# Editing a minibinder against a putative gamma-glutamylcyclotransferase

The target is a putative gamma-glutamylcyclotransferase from Nitrospira sp.

Target sequence: MADWLFTYGTLQFPEVLQAVSGLISSGREAKAYGYSQYQMVDKLYPGMIADSEGITAGQVYAGVDHVAWGLLDRFEDPIYQRQEVEVHLSDGPSVIAHAYVVPVRYAHLLSGEPWISSWFAAHYLEDYVSRCRWFYHMITLT

Starting minibinder: QIFSDADLKNPDMREVIELFAEFPKNFDEPGKKLKEIKALIEKKGLDLKKVMKKLEKQFKKEMFNR

Predicted complex (target, then binder):
Amino acid sequence: MADWLFTYGTLQFPEVLQAVSGLISSGREAKAYGYSQYQMVDKLYPGMIADSEGITAGQVYAGVDHVAWGLLDRFEDPIYQRQEVEVHLSDGPSVIAHAYVVPVRYAHLLSGEPWISSWFAAHYLEDYVSRCRWFYHMITLT
Amino acid sequence: QIFSDADLKNPDMREVIELFAEFPKNFDEPGKKLKEIKALIEKKGLDLKKVMKKLEKQFKKEMFNR
């Protein structure tokens, strides 16, 4: 019943999450064990991929409804697979959340370098939010 | 291929593509600019849903890539 979203990239920023999905929700800090995240080659955003020794930090959001899932699915890169991932809240239990994961067959699309959220925020966030709002308006015109 | 060869040979479709290309990804008023594009598509008698879907794919390709 509770549809949880785990984000580890640009959706962690409230402005991006709201622009893409309309959600206004406080995230809770969480970690996905068994996953590593990297900058995607030639993209502004990261991907998370299965890696038995990896740990990916991010945010988890409760109460994502069908409309928000539809918007998120349309926004996200089609190479991602949305799948269930066990995540561990920093101040609580584990939960099962949905996350956008790079399938292992697409590992070559990852740069091997970590995606640095503070660098993204300092250099790209404002422009990225503007682009997300453009995208939202484009998809709602039809 | 987002735009077909027939699209690229169609002068009405090319006008829409060119107008869309004039609006850089950092538009301050996306609602206003997108209404202008919608109006052009409708004026040309093109299928709004099909054309907007192609423009969406083009935008994602250019917007989120470096």
């Amino acid at each position: 019943m509770a549809d949880w979203l785990f984000t580890y990239g640009t959706l962690q920023f409230p402005e991006v999450l709201q622009a893409v999905s309309g959600l206004i929700s406080s995230g809770r800090e969480a970690k996905a064990y068994g996953y590593s995240q990297y900058q995607m080659v030639d993209k502004l955003y990261p991907g998370m991929i299965a890696d038995s020794e990896g740990i990916t930090a991010g945010q988890v959001y409760a109460g994502v409804d069908h409309v928000a899932w539809g918007l998120l699915d349309r926004f996200e890169d089609p190479i991602y697979q949305r799948q269930e991932v066990e995540v561990h809240l920093s101040d609580g239990p584990s939960v099962i959340a949905h996350a956008y994961v790079v399938p292992v067959r697409y590992a070559h699309l990852l740069s091997g370098e970590p995606w640095i959220s503070s660098w993204f925020a300092a250099h790209y966030l404002e422009d990225y939010v503007s682009r997300c709002r453009w995208f939202y308006h484009m998809i709602t015109l039809t | 291929q987002i735009f077909s060869d027939a699209d690229l040979k169609n002068p009405d479709m090319r006008e829409v593509i060119e107008l869309f290309a004039e609006f850089p990804k950092n538009f301050d008023e996306p609602g206003k600019k997108l209404k202008e594009i919608k109006a052009l598509i409708e004026k040309k008698g093109l299928d709004l849903k099909k054309v907007m879907k192609k423009l969406e794919k083009q935008f994602k390709k250019e917007m989120f890539n470096r």

All structures and binding effects described here are computed, and none has been measured.

## 1. Glu56Pro/Phe64Leu/Asn65Asp

In the binder's fourth helix, Glu56 forms a salt bridge with target Arg74, and Phe64 rests against target Tyr45, Phe75, Tyr128 and Cys132. In the tail, Asn65 hydrogen-bonds to target Lys43.

The modelled interaction gets weaker, with no reliable placement. Proline removes the charge and may distort the helix, though the other edits could contribute.

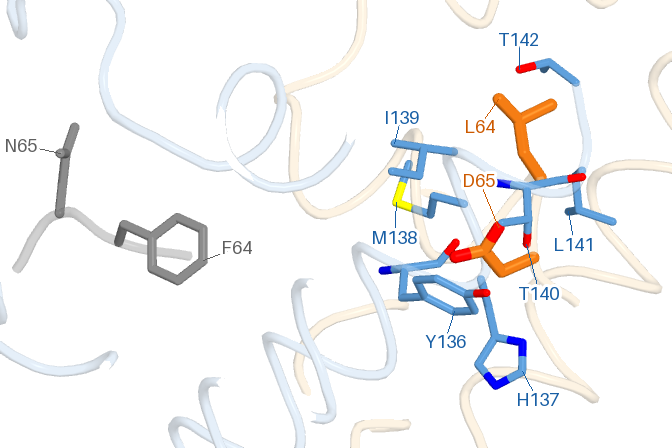
Phe64Leu and Asn65Asp overlaid on the earlier pose, with old side chains gray, new ones orange and target residues Tyr136 to Thr142 blue. Each close-up shows one of several predicted models, with close polar atoms joined by dashes; the text goes by what most predictions agree on, which may be fewer bonds.

## 2. Pro30Asp/Arg66Ala

Pro30, in the third helix, touches target Trp134 and His137. The terminal Arg66 makes a backbone hydrogen bond with target Asp42.

The calculation shows no preference, so the parent sequence stays. Asp30 makes no lasting contact, but binder Phe20 reaches Trp134, perhaps compensating. Ala66 keeps the bond, which needs only a backbone.

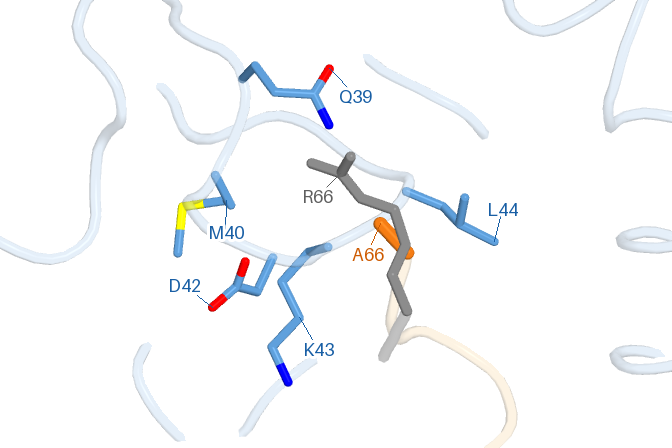
Arg66Ala with target Asp42, Lys43 and Leu44.

## 3. Phe64Ile

This edit replaces the ring lying among target Tyr45, Phe75, Tyr128 and Cys132.

The modelled interaction is essentially unchanged, and the edit is dropped. Isoleucine trades Tyr45 for target Arg131 and Phe135, suggesting that this largely hydrophobic patch accepts a branched side chain too.

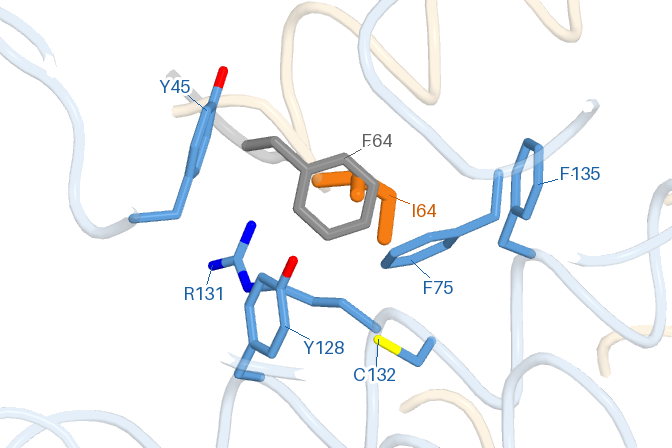
Phe64Ile amid target Tyr45, Phe75, Tyr128, Arg131, Cys132 and Phe135.

## 4. Gly31Ile/Phe64Ile

The same edit at 64 is paired with one at third-helix Gly31, which only grazes target His137.

This variant is more likely to bind, by the model, and becomes the parent sequence. Ile31 lies against His137, while Ile64 contacts target Phe75, Arg131, Cys132 and Phe135. Since Phe64Ile alone was neutral, the gain probably depends on Ile31, which adds nonpolar surface and suits a helix better than glycine.

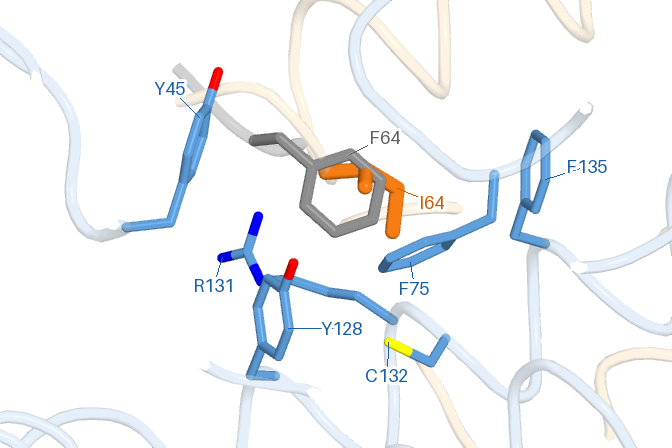
Phe64Ile with target Phe75, Arg131, Cys132 and Phe135.

## 5. Phe59Asn/Asn65Tyr

Phe59, in the fourth helix, nestles among target Arg131, Trp134, Phe135 and Met138. Asn65 touches target Tyr45 and Asp77, its backbone bonding to Lys43.

The calculation strongly disfavors the pair and finds no convincing pose. Small, polar asparagine probably cannot replace a ring in such greasy surroundings, although Tyr65 may share the blame.

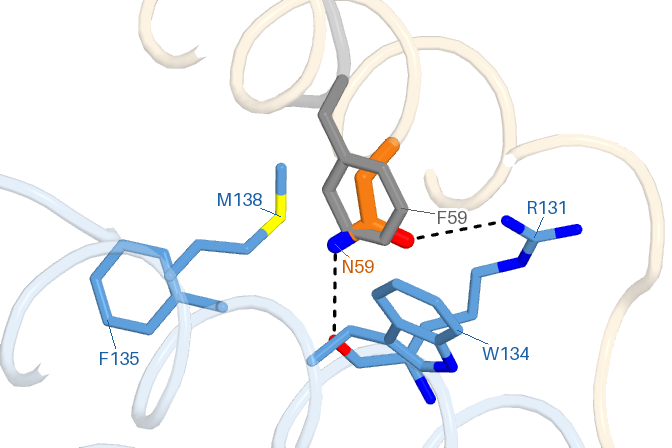
Phe59Asn with target Arg131, Trp134, Phe135 and Met138.

## 6. Phe27Leu

Phe27, in the third helix, leans on target Ser130, Arg131 and Trp134.

The modelled interaction gets stronger, and Leu27 is carried forward. It keeps those partners and adds a hydrogen bond from its backbone to Trp134. The smaller side chain may let the helix settle closer.

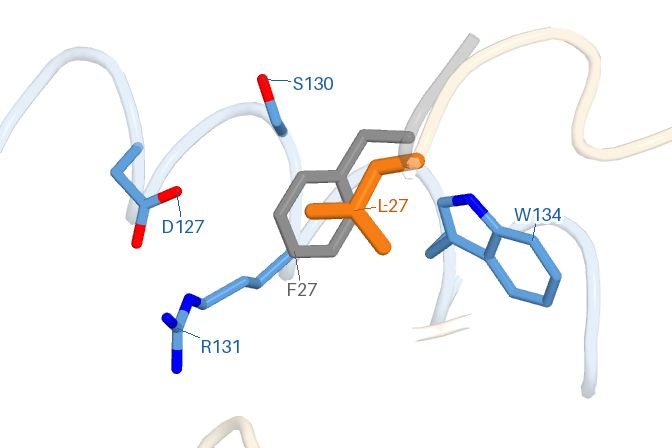
Phe27Leu beside target Ser130, Arg131 and Trp134.

## 7. Leu27Phe/Phe59Met/Asn65Leu

Leu27 and Phe59 both contact target Arg131 and Trp134, while Asn65 sits by target Lys43 and Asp77.

By the model, this variant is far less likely to bind, and its placement is uncertain. Reverting position 27 undoes an earlier gain, and flexible methionine may fill the space at 59 less well than a flat ring.

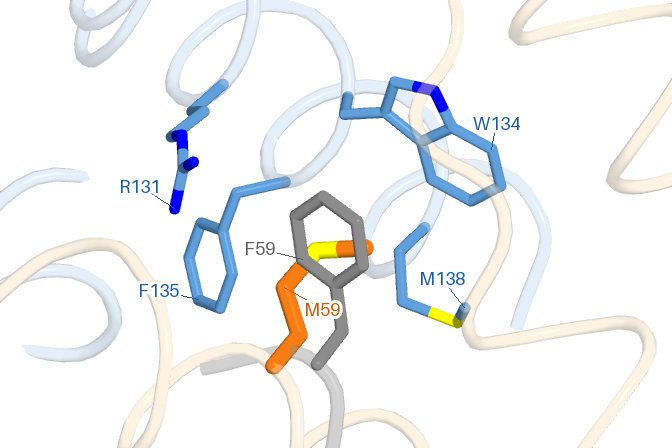
Phe59Met with target Arg131, Trp134, Phe135 and Met138.

## 8. Lys60Thr/Arg66Asp

Fourth-helix Lys60 lies across target Phe75 and Phe135 and hydrogen-bonds to the backbone of Arg74 and Glu76. Arg66 now bonds backbone to backbone with target Leu44 and touches the like-charged Arg131.

The modelled interaction gets much weaker, leaving no dependable pose. Threonine is probably too short to reach lysine's backbone partners, though the charge reversal at 66 may also matter.

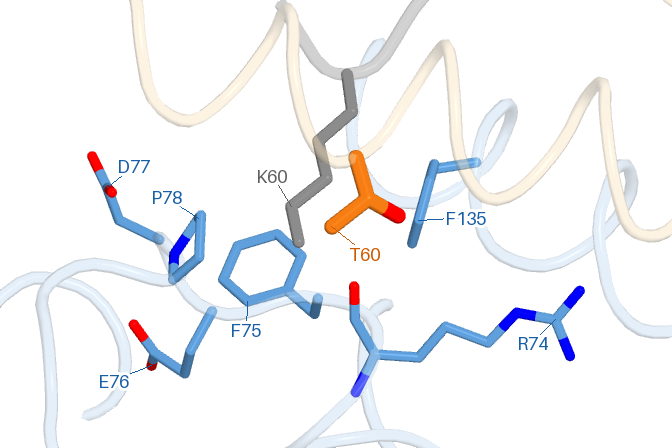
Lys60Thr overlaid on the earlier pose, with target Arg74, Phe75, Glu76 and Phe135.

## 9. Lys38Arg/Glu56Val/Asn65Val

Lys38, in the third helix, hydrogen-bonds to the backbone of target Leu141. Glu56 pairs with target Arg74, and Asn65 bonds to target Lys43.

This combination is heavily disfavored by the calculation. All those polar links vanish, Val56 lies on target Met138 and Ile139, and binder Ile64 leaves target Phe75, Arg131 and Phe135. Losing the salt bridge may let the helix slip.

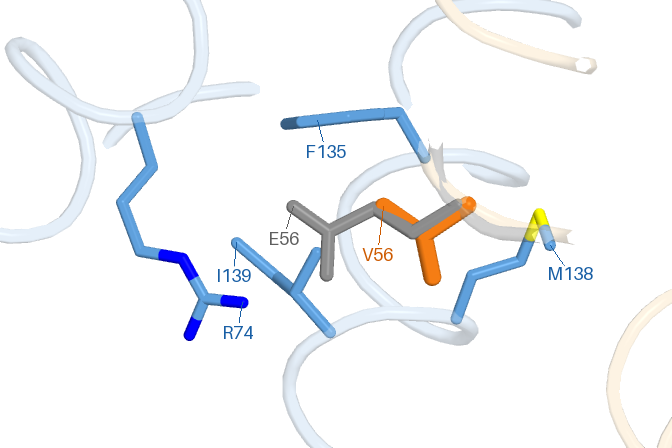
Glu56Val with target Arg74, Phe135, Met138 and Ile139.

## 10. Phe23Tyr/Glu62Trp

Loop residue Phe23 touches target Trp134, and fourth-helix Glu62 just brushes target Arg131.

The variant is about as likely to bind, by the model, and is not kept. Tyr23 preserves the ring contact, while Trp62 hardly reaches Arg131, so its bulk apparently adds little.

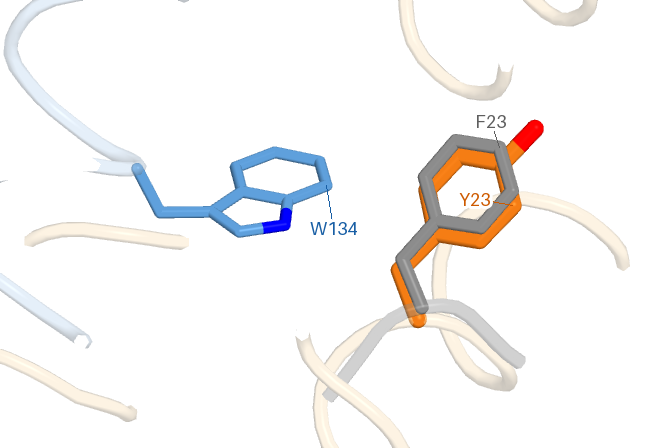
Phe23Tyr next to target Trp134.

## 11. Asp12Asn/Phe23Tyr/Asn65Leu

Asp12, in the second helix, has no stable target contact. Phe23 meets target Trp134, and Asn65 meets target Lys43 and Asp77.

The calculation favors this variant, and all three edits enter the parent sequence. Asn12 stays off the interface, while Tyr23 and Leu65 keep their predecessors' partners, so the contacts do not explain the gain.

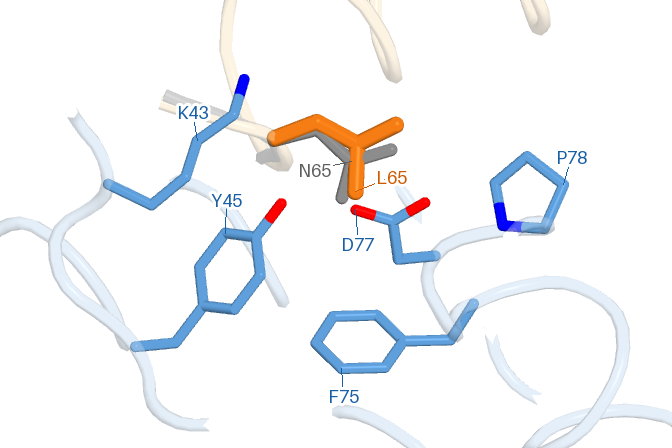
Asn65Leu with target Lys43, Tyr45 and Asp77.

## 12. Leu27Gln/Pro30Phe/Arg66Lys

Leu27 and Pro30 flank target Trp134, with Pro30 also touching His137. Arg66 contacts target Leu44 and Arg131.

Here the modelled interaction becomes far weaker. Gln27 hydrogen-bonds to His137 but leaves target Ser130 and Arg131, Phe30 reaches target Met138, and Lys66 lets go of Arg131. Binder Lys33 and Leu34 both lose Trp134, suggesting a shifted third helix, for which no single edit can be blamed.

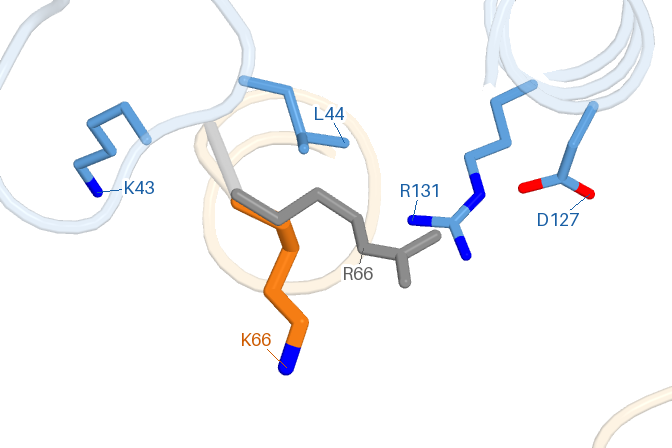
Arg66Lys with target Lys43, Leu44, Asp127 and Arg131.

## 13. Glu56Arg/Arg66Gly

Glu56 holds its salt bridge to target Arg74, and Arg66 its backbone bond to target Leu44.

The pair is much less likely to bind, by the model. Arg56 hydrogen-bonds to target Thr142 but puts a positive charge near Arg74, and Gly66 loses the backbone bond. Binder Ile64 again leaves its patch, as in variant 9, which fits a role for Glu56 in positioning the helix.

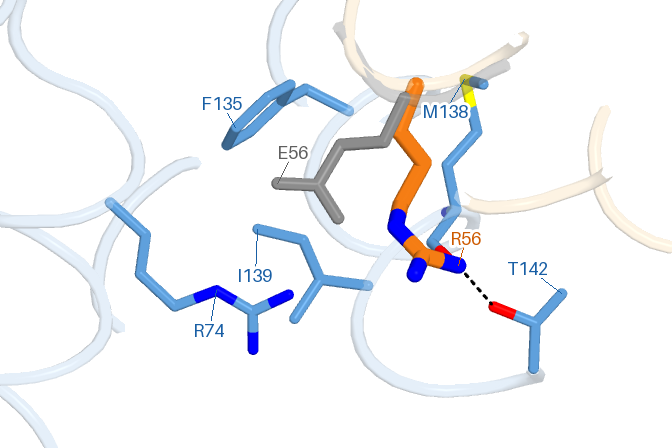
Glu56Arg with target Arg74, Met138, Ile139 and Thr142.

## 14. Phe59Lys/Met63Ile

Phe59 sits against target Trp134, Phe135 and Met138. One turn along, Met63 lies on target Arg131 and bonds to it through its own backbone.

The calculation disfavors these edits by a wide margin, and no clear pose emerges. Burying lysine's charge among hydrophobic residues is probably costly, though Ile63 is not tested alone.

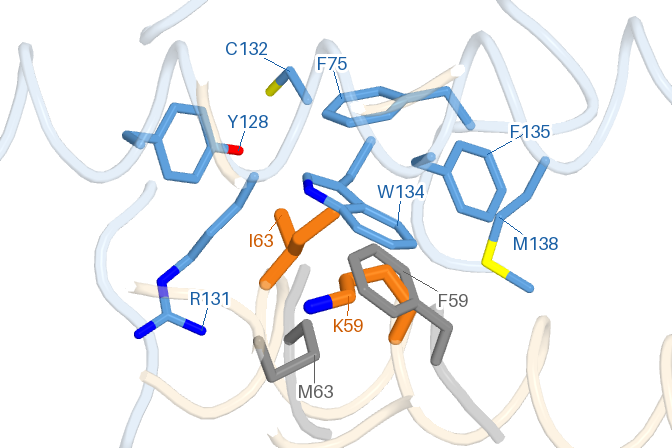
Phe59Lys and Met63Ile with target Arg131, Trp134, Phe135 and Met138.

## 15. Ile64Phe/Arg66Ala

Ile64 contacts target Phe75, Arg131 and Phe135, while Arg66 touches target Leu44 and Arg131.

The modelled interaction weakens sharply. Phe64 turns toward target Lys43, Tyr45 and Tyr128, Ala66 bonds to target Asp42, and binder Leu65 loses Lys43 and Asp77. Both residues were tolerated in the starting background, so the tail's preferences seem to depend on the edits made since.

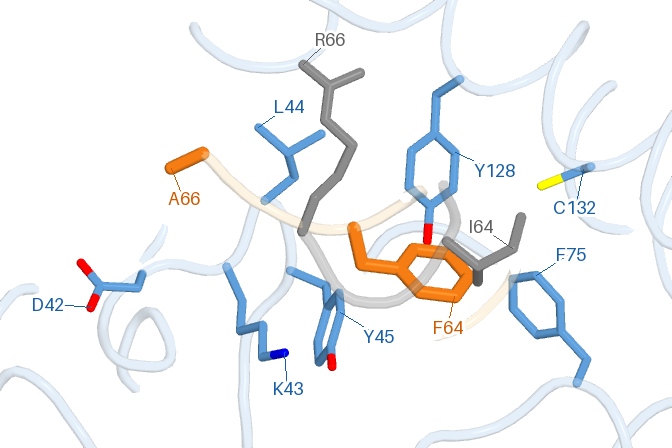
Ile64Phe and Arg66Ala with target Asp42, Lys43, Tyr45, Phe75 and Tyr128.

## 16. Pro30Trp/Lys38Val

Pro30 rests on target Trp134 and His137, and Lys38 now only skims target Leu141.

The variant is favored by the calculation, and both edits are kept. Trp30 lies against target Trp134 and Met138 and hydrogen-bonds to the Trp134 backbone, which Phe30 could not do with its ring. Val38 makes nonpolar contact with Leu141. Either edit, or both, could supply the gain.

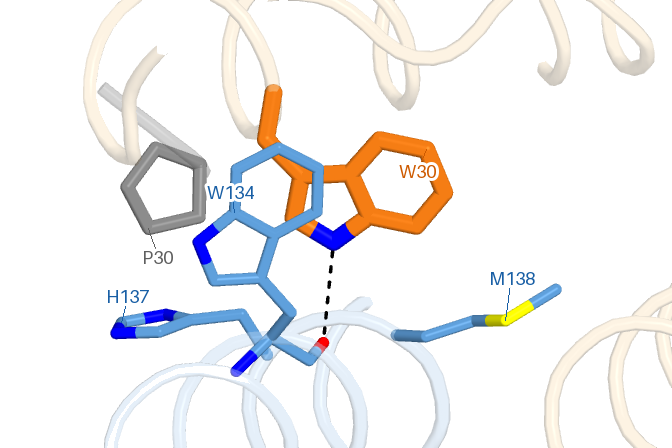
Pro30Trp with target Trp134, His137 and Met138.

## What this target wants from a binder

Variant 16 is the best design, with a confidently modelled interface and far stronger predicted binding than the start. It carries Asp12Asn/Phe23Tyr/Phe27Leu/Pro30Trp/Gly31Ile/Lys38Val/Phe64Ile/Asn65Leu.

Final sequence: QIFSDADLKNPNMREVIELFAEYPKNLDEWIKKLKEIVALIEKKGLDLKKVMKKLEKQFKKEMILR

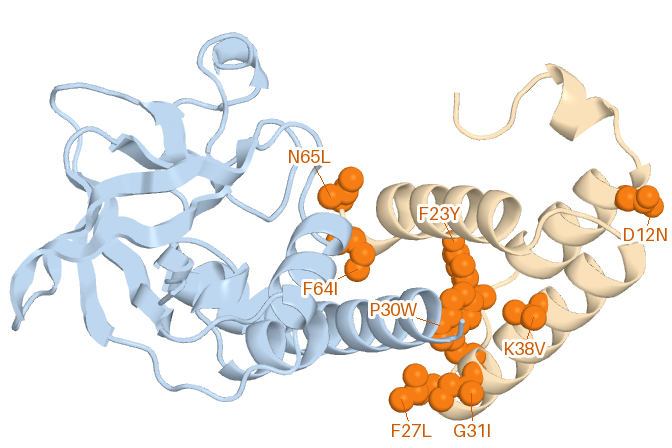
The final complex, with the target pale blue, the binder pale orange and side chains that differ from the start as orange spheres.

The predictions favor hydrophobic cover for the target helix bearing Trp134, Phe135, His137, Met138 and Leu141. The binder's third helix provides it through Leu27, Trp30, Ile31, Leu34 and Val38, and its fourth through an aromatic ring at 59 and a branched side chain at 64.

Around that core, they favor an acid at binder position 56 facing target Arg74, and a long lysine at 60 reaching the backbone of target residues 74 to 76. Binder Met63 rests on target Arg131, while Leu65 and Arg66 make backbone bonds to target Lys43 and Leu44. In the final model, Arg66 also forms a salt bridge with target Asp127.

The calculations argue against replacing Glu56, Phe59 or Lys60, although each was only changed alongside other edits. In particular, avoid positive charge facing Arg74, polar side chains at 59, and edits that pull Ile64 away from target Phe75 and Phe135.